The target was a DUF6894 domain-containing protein from Rhizobium sp. NFR07.

Target sequence: MQIFHFNVIYPNKIIPDLEGSAFSDHADAQREAFRSLCSIVANDVEKGRRIEVRQIDVLAPDGSKLHSVTLAELITAVVPFDDDLFFSEVAEQLTRTGELDA

Starting minibinder sequence: MSARIRRIVERAIELLDELGERRKERLARKYGIDVDEWVEEVKRLFRRALENPDDPDVRLFSDEDSTEEVTETILQYMKVMILLNFLRRAA

In silico complex, binder last:
């Protein structure tokens, strides 16, 4: 068992995890960071709040950063980038709509 | 909220309403989601932003955002809501 700290990173603040939590290894801590970020995002959306969180940093006891779980990583885990024409079609239509007055 | 941003967000809602049955079936199979539920959840989020453009807790866009930035934000929320719908169904 090793202690890991999970700092939650926002654009203008950091919420430090001073106590930390014990996990068998780095991979288990990374999975927990992923689940924690999902939980933060789900809670914001459920309450109708904008998503501001950027990432969770996984730190060793000496403060070194071992890994970061980002919002982009969450999206990629379910919706692989550029593998569905639907999203590129939406992007094209929205861009066209925004440029109609130019 | 600027008229340009409003038009882009309204267009996103229209595109969700225009999804045909075949496209919905492909999305449901590909992402493991309830597509009708996902569409309603995304529309609700965007409508709330349209109806409350000055509320910092619910606004999704800044009047300074470019068309590209607004578009990327909309796509980001659509994709995040797919993830959340998928996780809810897997639980």
């Amino acid at each position: 068992m090793q202690i890991f700290h999970f700092n939650v990173i926002y654009p203008n603040k950091i919420i430090p995890d001073l106590e930390g939590s014990a996990f068998s290894d780095h991979a288990d801590a990374q999975r927990e960071a992923f689940r924690s970020l999902c939980s933060i995002v789900a809670n914001d959306v459920e309450k109708g709040r904008r998503i501001e969180v950027r990432q969770i940093d996984v730190l060793a006891p000496d403060g070194s950063k071992l890994h970061s779980v980002t919002l982009a990583e969450l999206i990629t885990a379910v919706v692989p980038f550029d593998d569905d024409l639907f999203f590129s079609e939406v992007a094209e239509q929205l861009t066209r709509t925004g440029e109609l007055d130019a | 909220m600027s008229a340009r941003i409003r038009r882009i967000v309204e267009r996103a809602i229209e595109l969700l309403d225009e999804l045909g049955e075949r496209r919905k079936e492909r999305l449901a199979r590909k992402y493991g989601i309830d597509v009708d539920e996902w569409v309603e959840e995304v529309k609700r989020l965007f409508r709330r932003a349209l109806e409350n453009p000055d509320d910092p807790d619910v606004r999704l866009f800044s009047d300074e955002d470019s068309t590209e930035e607004v578009t990327e934000t909309i796509l980001q929320y659509m994709k995040v809501m797919i993830l959340l719908n998928f996780l809810r169904r897997a639980a």

All structures and binding outcomes described here were predicted by computation, and none was measured.

## Candidate 1

The swaps R59Y and I82F left the binder ranked about level with the starting design, which remained the incumbent. In a binder loop, Arg59 had sat near the like charge of target Arg50, and tyrosine replaced that pairing with a neutral contact. In binder helix 4, Ile82 had met target Val79 and Phe87, whereas phenylalanine reached only Val79. Binder Tyr31 also lost its contacts with target Asp84 and Phe87. Relief of charge repulsion may have been offset by poorer packing.

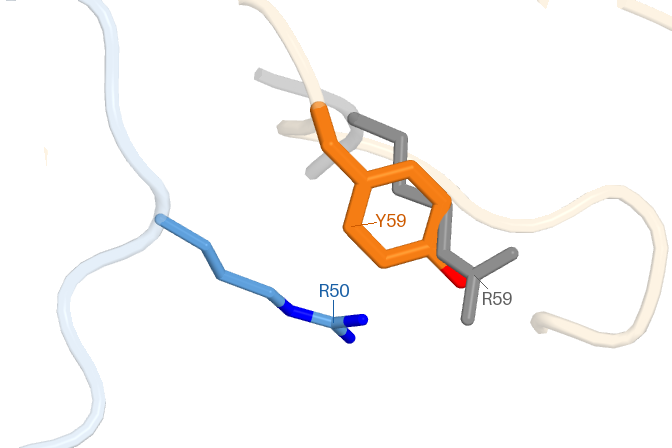
R59Y is shown beside target Arg50, with the old side chain in gray, the new one in orange and the target in blue. The close-ups each come from a single predicted structure, whose polar contacts are dashed; only those that persist from model to model count as bonds in the text.

## Candidate 2

R7D and L84I together made no appreciable difference to the ranking and were not kept. Aspartate in binder helix 1 turned the salt bridge between Arg7 and target Asp101 into a like-charge pairing, although binder Arg4 now reached that aspartate. In helix 4, isoleucine preserved the contacts of Leu84 with target Ala42 and Val45 and added Val41. Either the salt bridge mattered little or the new contacts compensated for it.

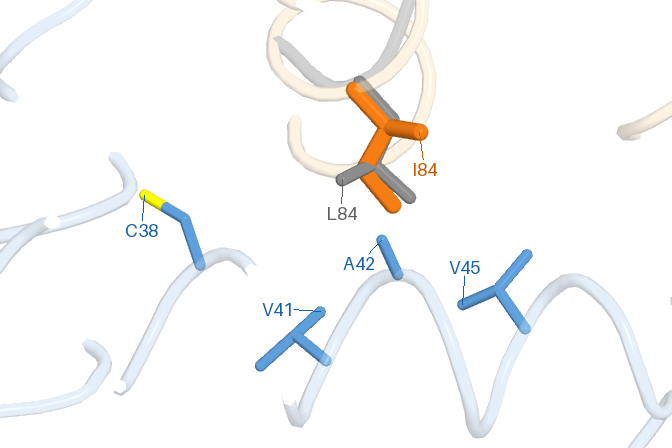
L84I is shown with target Cys38, Val41, Ala42 and Val45.

## Candidate 3

With Q76L alone, the design ranked higher and became the incumbent. This position in binder helix 4 only grazed target Leu71 and Ile75, both before and after the swap, so no new contact accounted for the gain. Leucine plausibly suited these nonpolar neighbors better than the polar amide of glutamine, and it may also have stabilized the helix.

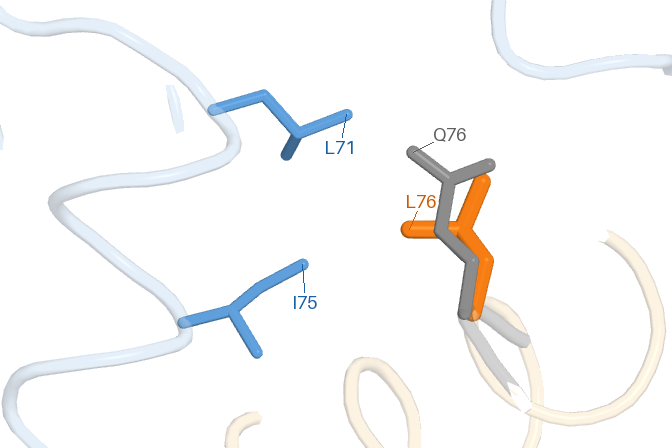
Q76L is shown with target Leu71 and Ile75.

## Candidate 4

V58H and R59Q, adjacent in a binder loop, produced a better-ranked design, and both were carried forward. Val58 had rested against target Gly48, while histidine lay only loosely beside Lys47 and Gly48. Position 59 stayed at the fringe of the interface, but glutamine removed a positive charge near target Arg50. That may have helped beside this basic target loop, although candidate 1 had removed the same charge without a net gain, and neither swap was tested alone.

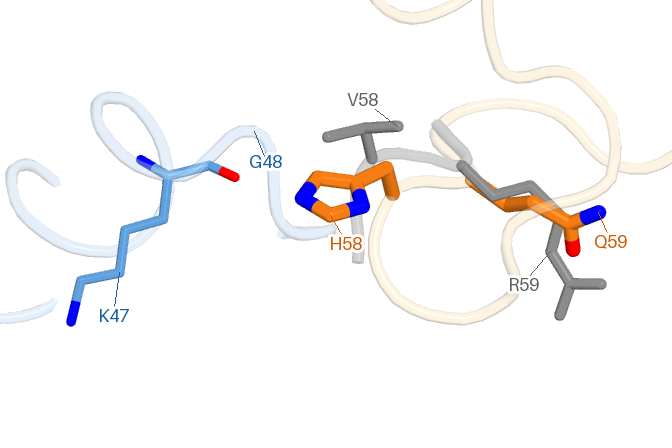
V58H and R59Q are shown with target Lys47 and Gly48.

## Candidate 5

The pair T67D and Y77N, both in binder helix 4, ranked higher than the incumbent and replaced it. Thr67 had contacted target Thr95 and Gly98, whereas aspartate merely brushed Gly98. Tyr77 had lain against target Val45 and Ile51 and hydrogen-bonded to the Ile51 backbone, and the smaller asparagine largely gave up these interactions. Meanwhile, binder Leu76 gained contact with Ile51. Removing the bulky ring may have let the helix settle differently, but the contacts, which were mostly losses, did not readily explain the improvement.

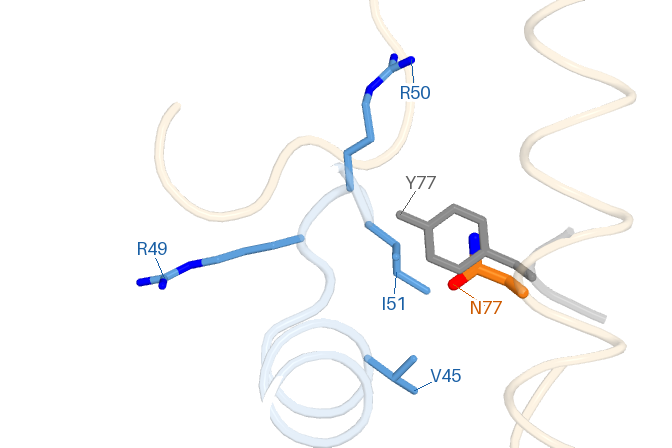
Y77N is shown with target Val45, Arg49, Arg50 and Ile51.

## Candidate 6

K79A ranked worse, so the incumbent kept its lysine. From binder helix 4, Lys79 had spanned target Ile75, Val79 and Phe87, of which alanine reached only Phe87. Although lysine ends in a charge, its long hydrocarbon stem can cover nonpolar surface, and losing that cover was the likely cost. New polar contacts from binder Lys30 and Tyr31 to target Asp84 came with the loss of the salt bridge from Lys30 to target Asp83.

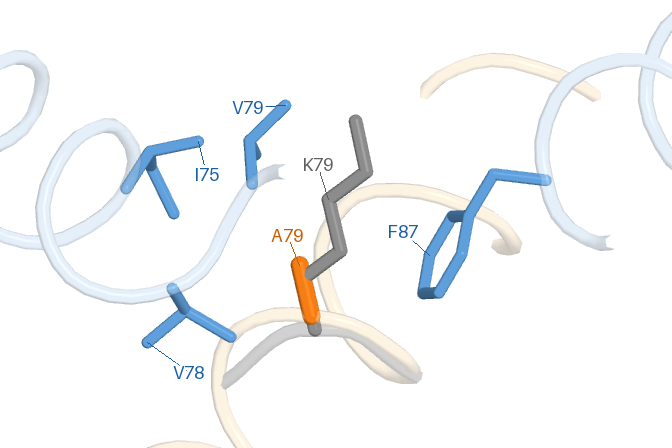
K79A is shown with target Ile75, Val78, Val79 and Phe87.

## Candidate 7

After M78Y, the ranking was essentially unchanged, and the swap was set aside. Methionine and tyrosine at this position in binder helix 4 both lay against target Phe86, Phe87 and Val90. The patch appeared to accept either a flexible nonpolar chain or an aromatic ring, with no evident benefit from the added bulk or hydroxyl group.

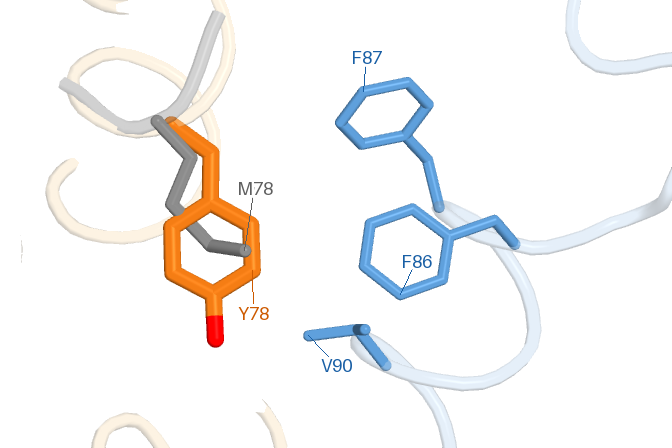
M78Y is shown with target Phe86, Phe87 and Val90.

## Candidate 8

Combining K30N, L83V and F86H gave a design that ranked better, and all three swaps entered the incumbent. In binder helix 2, asparagine stayed against target Asp83 but gave up the salt bridge that Lys30 had made. In helix 4, valine retained the contacts of Leu83 with target Leu74 and Val78 and added Ile75, while histidine took over from binder Phe86 against Val78.

Elsewhere, binder Arg26 reached target Asp84 and binder Leu75 reached target Phe87, but binder Met78 withdrew from target Phe86 and Phe87. Smaller side chains may have seated the end of helix 4 more snugly, though no single swap could be credited.

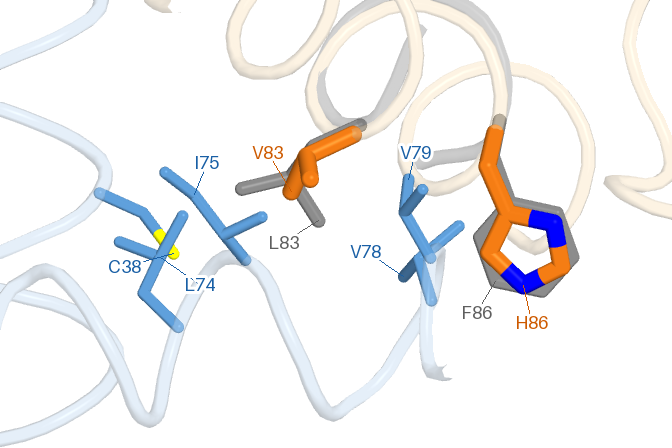
L83V and F86H are shown with target Cys38, Leu74, Ile75, Val78 and Val79.

## Candidate 9

A design carrying S62R and L75A ranked neither higher nor lower, and the incumbent stood. Ser62, in a binder loop, had scarcely reached target Arg50. Arginine formed a salt bridge with target Glu52 but also pressed against the like-charged Arg50. In helix 4, alanine lost the hold of Leu75 on target Phe87, Val90 and Ala91, while binder Met78 returned to Phe87. These gains and losses may have canceled.

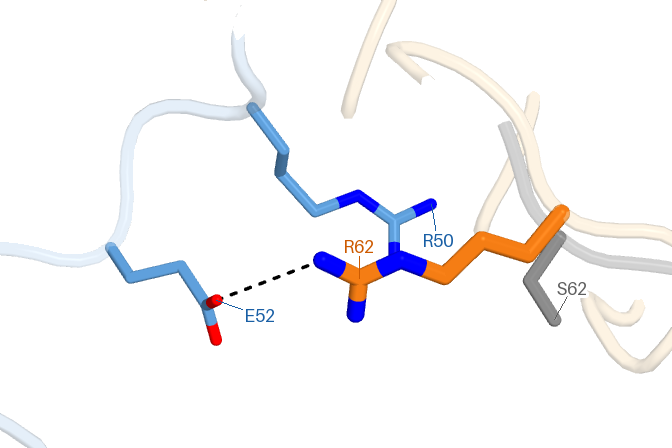
S62R is shown with target Arg50 and Glu52.

## Candidate 10

I8V with F61L ranked lower and was discarded. In binder helix 1, Ile8 had contacted target Leu94 and Gly98, and the shorter valine met Leu94 and Thr97 instead. Loop position 61 remained marginal to target Arg50 with either side chain. Binder Tyr31 lost its hydrogen bond to the backbone of target Phe81, and binder Leu75 lost target Phe87. Both swaps reduced nonpolar bulk, which may have loosened the interface or the binder's own core.

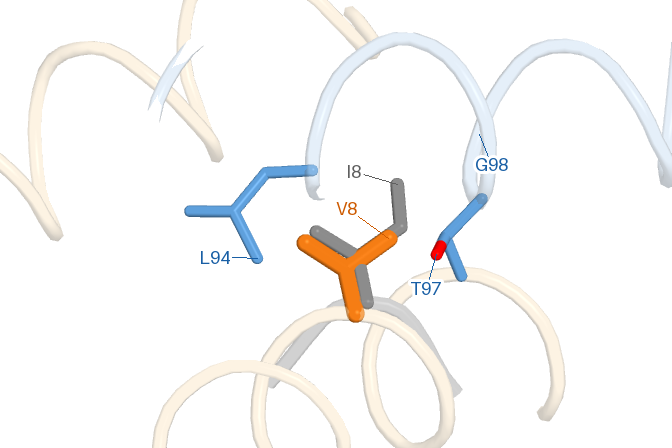
I8V is shown with target Leu94, Thr97 and Gly98.

## Candidate 11

The swaps L15E, D65S and K79F ranked far worse than the incumbent, and none was retained. In binder helix 1, glutamate occupied the site of Leu15 against target Val90 and Gln93, placing a charge on partly nonpolar surface. Serine abolished the salt bridge from binder loop residue Asp65 to target Arg50. Phenylalanine met target Ile75 and Phe87 as Lys79 had, but with a wider, more rigid shape. Binder Arg11 also lost its hydrogen bond to Gln93. Partial burial of a charge and loss of the salt bridge were plausible causes, but their effects could not be separated from that of K79F.

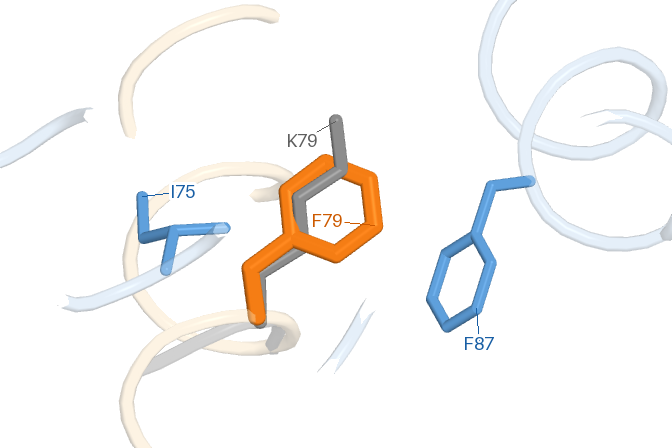
K79F is shown with target Ile75 and Phe87.

## Candidate 12

Y31W and M78F yielded a near tie in the ranking, leaving the incumbent in place. In binder helix 2, Tyr31 had touched target Val79 and Phe87 and hydrogen-bonded to the Phe81 backbone. Tryptophan kept Phe87 and added target Phe86, but lost Val79 and the hydrogen bond. At binder position 78, phenylalanine extended the contact with target Val90 to include Phe86 and Phe87. As in candidate 7, more aromatic bulk against this patch brought no net benefit.

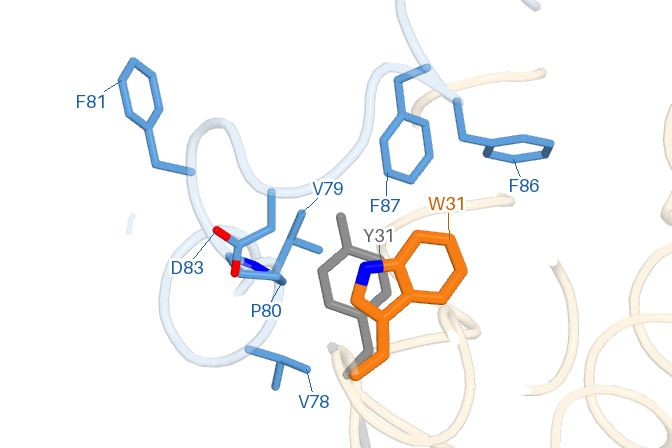
Y31W is shown with target Val78, Val79, Pro80, Phe81, Asp83, Phe86 and Phe87.

## Candidate 13

On its own, L60D ranked lower and was not adopted. The backbone of this binder loop residue hydrogen-bonded to target Arg50 with either side chain, and aspartate formed no salt bridge despite the arginines nearby. Binder Arg48 shifted its hydrogen bond from the backbone of target Lys47 to that of Val45, and binder Leu84 lost contact with Val45. The cost may have come from an unpaired charge where leucine had supported the loop, although the contacts did not establish this.

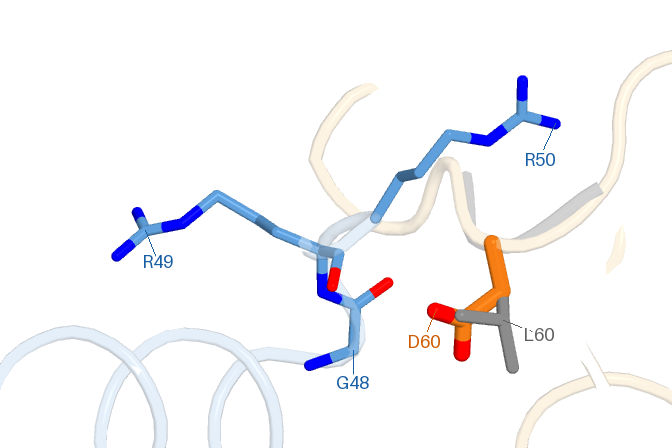
L60D is shown with target Gly48, Arg49 and Arg50.

## Candidate 14

With L60T and D67S, the design ranked on a par with the incumbent, and neither swap was carried forward. Threonine exchanged the backbone hydrogen bond to target Arg50 for hydrogen bonds to the backbone of target Gly48. Serine, like binder Asp67 before it, only skimmed target Gly98. The Arg48 bond to target Lys47 and the Leu84 contact with target Val45 disappeared here too, so those losses alone probably did not explain candidate 13. A neutral residue able to form substitute bonds seemed easier to accommodate at position 60 than aspartate.

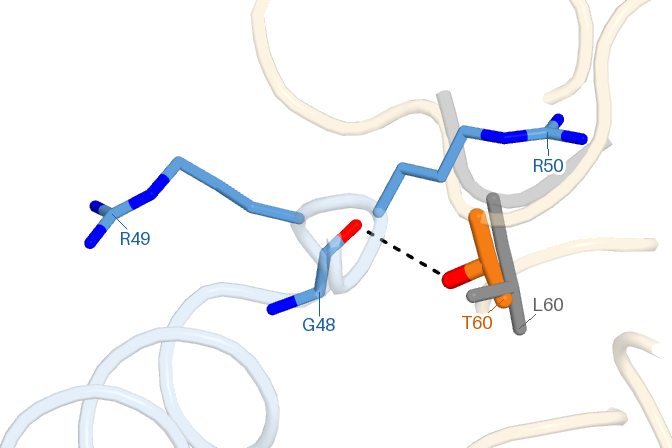
L60T is shown with target Gly48, Arg49 and Arg50.

## Candidate 15

N30H together with V80L ranked much lower, and the incumbent was retained. Histidine in binder helix 2 touched target Asp84 as well as Asp83. In helix 4, Val80 had fitted among target Val41, Ile51 and Ile75, and leucine additionally reached Val45. Binder Tyr31 moved its hydrogen bond from the backbone of target Phe81 to Asp84, and binder Arg48 lost its bond to target Lys47. Both larger side chains thus gained contacts in a poorer design. Leucine may have overfilled its pocket, but a contribution from histidine could not be excluded.

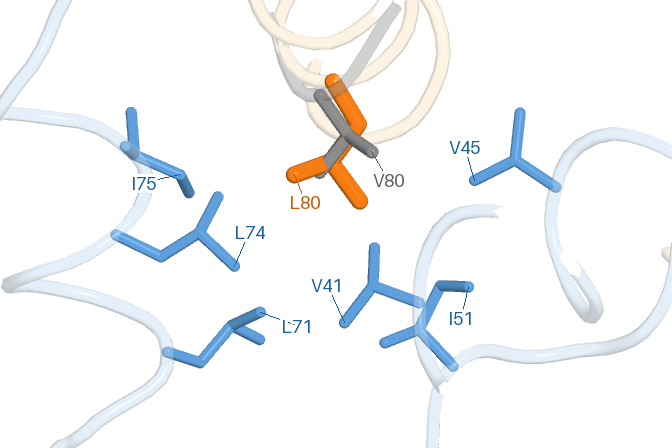
V80L is shown with target Val41, Val45, Ile51, Leu71, Leu74 and Ile75.

## Candidate 16

The design with L15M and L60F also ranked far below the incumbent and was dropped. Methionine in binder helix 1 kept the contacts of Leu15 with target Val90 and Gln93 and extended to Glu89. Phenylalanine preserved the backbone hydrogen bond to target Arg50 and lay against Gly48 and Arg49, while binder Arg48 lost its hydrogen bonds to the backbone of target Glu46 and Lys47. The ring may have crowded the target loop, or flexible methionine may have fitted less well than leucine.

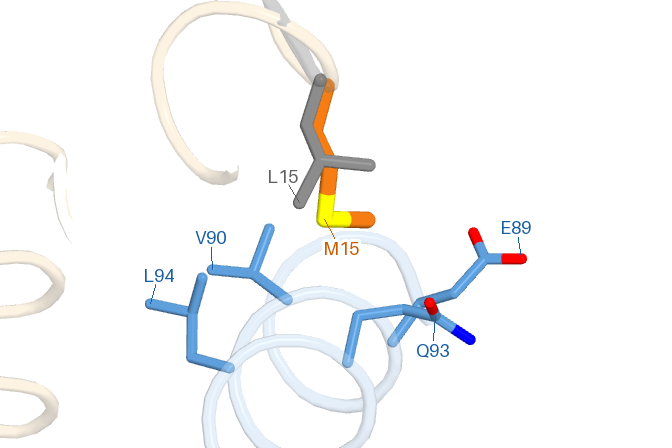
L15M is shown with target Glu89, Val90, Gln93 and Leu94.

## Final design

Candidate 8 was the best design overall. It carried K30N, V58H, R59Q, T67D, Q76L, Y77N, L83V and F86H, ranked far higher than the starting design and had a confidently predicted interface.

Final sequence: MSARIRRIVERAIELLDELGERRKERLARNYGIDVDEWVEEVKRLFRRALENPDDPDHQLFSDEDSDEEVTETILLNMKVMIVLNHLRRAA

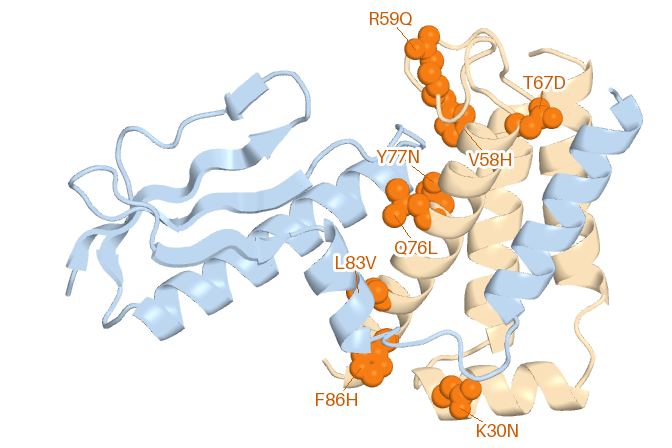
The final complex is shown with the target in pale blue, the binder in pale orange and the side chains that differ from the start as orange spheres.

The predictions favored a nonpolar face on binder helix 4, with side chains of moderate size. Val80, Met81, Val83 and Leu84 covered the target surface formed by Val41, Ala42, Val45, Ile51, Leu74, Ile75 and Val78. Leucine was preferred to glutamine at position 76 beside target Leu71, and the long Lys79 was preferred to alanine against target Ile75 and Phe87. Binder Ile8, Leu15, Tyr31, Met78 and Ile82 extended the cover across target Val79, Phe87, Val90 and Leu94, with position 78 also tolerating aromatic rings.

Around the basic target loop from Lys47 to Arg50, the favored design used backbone hydrogen bonds involving binder Arg48, His58 and Leu60, a neutral residue at position 59 and a salt bridge from Asp65. The predictions argued most directly against alanine at binder position 79 and aspartate at position 60. On the weaker evidence of combined swaps, they also disfavored replacing Leu15, reducing bulk at positions 8 and 61, and enlarging residues 30, 60 or 80, even when the larger side chain reached more of the target.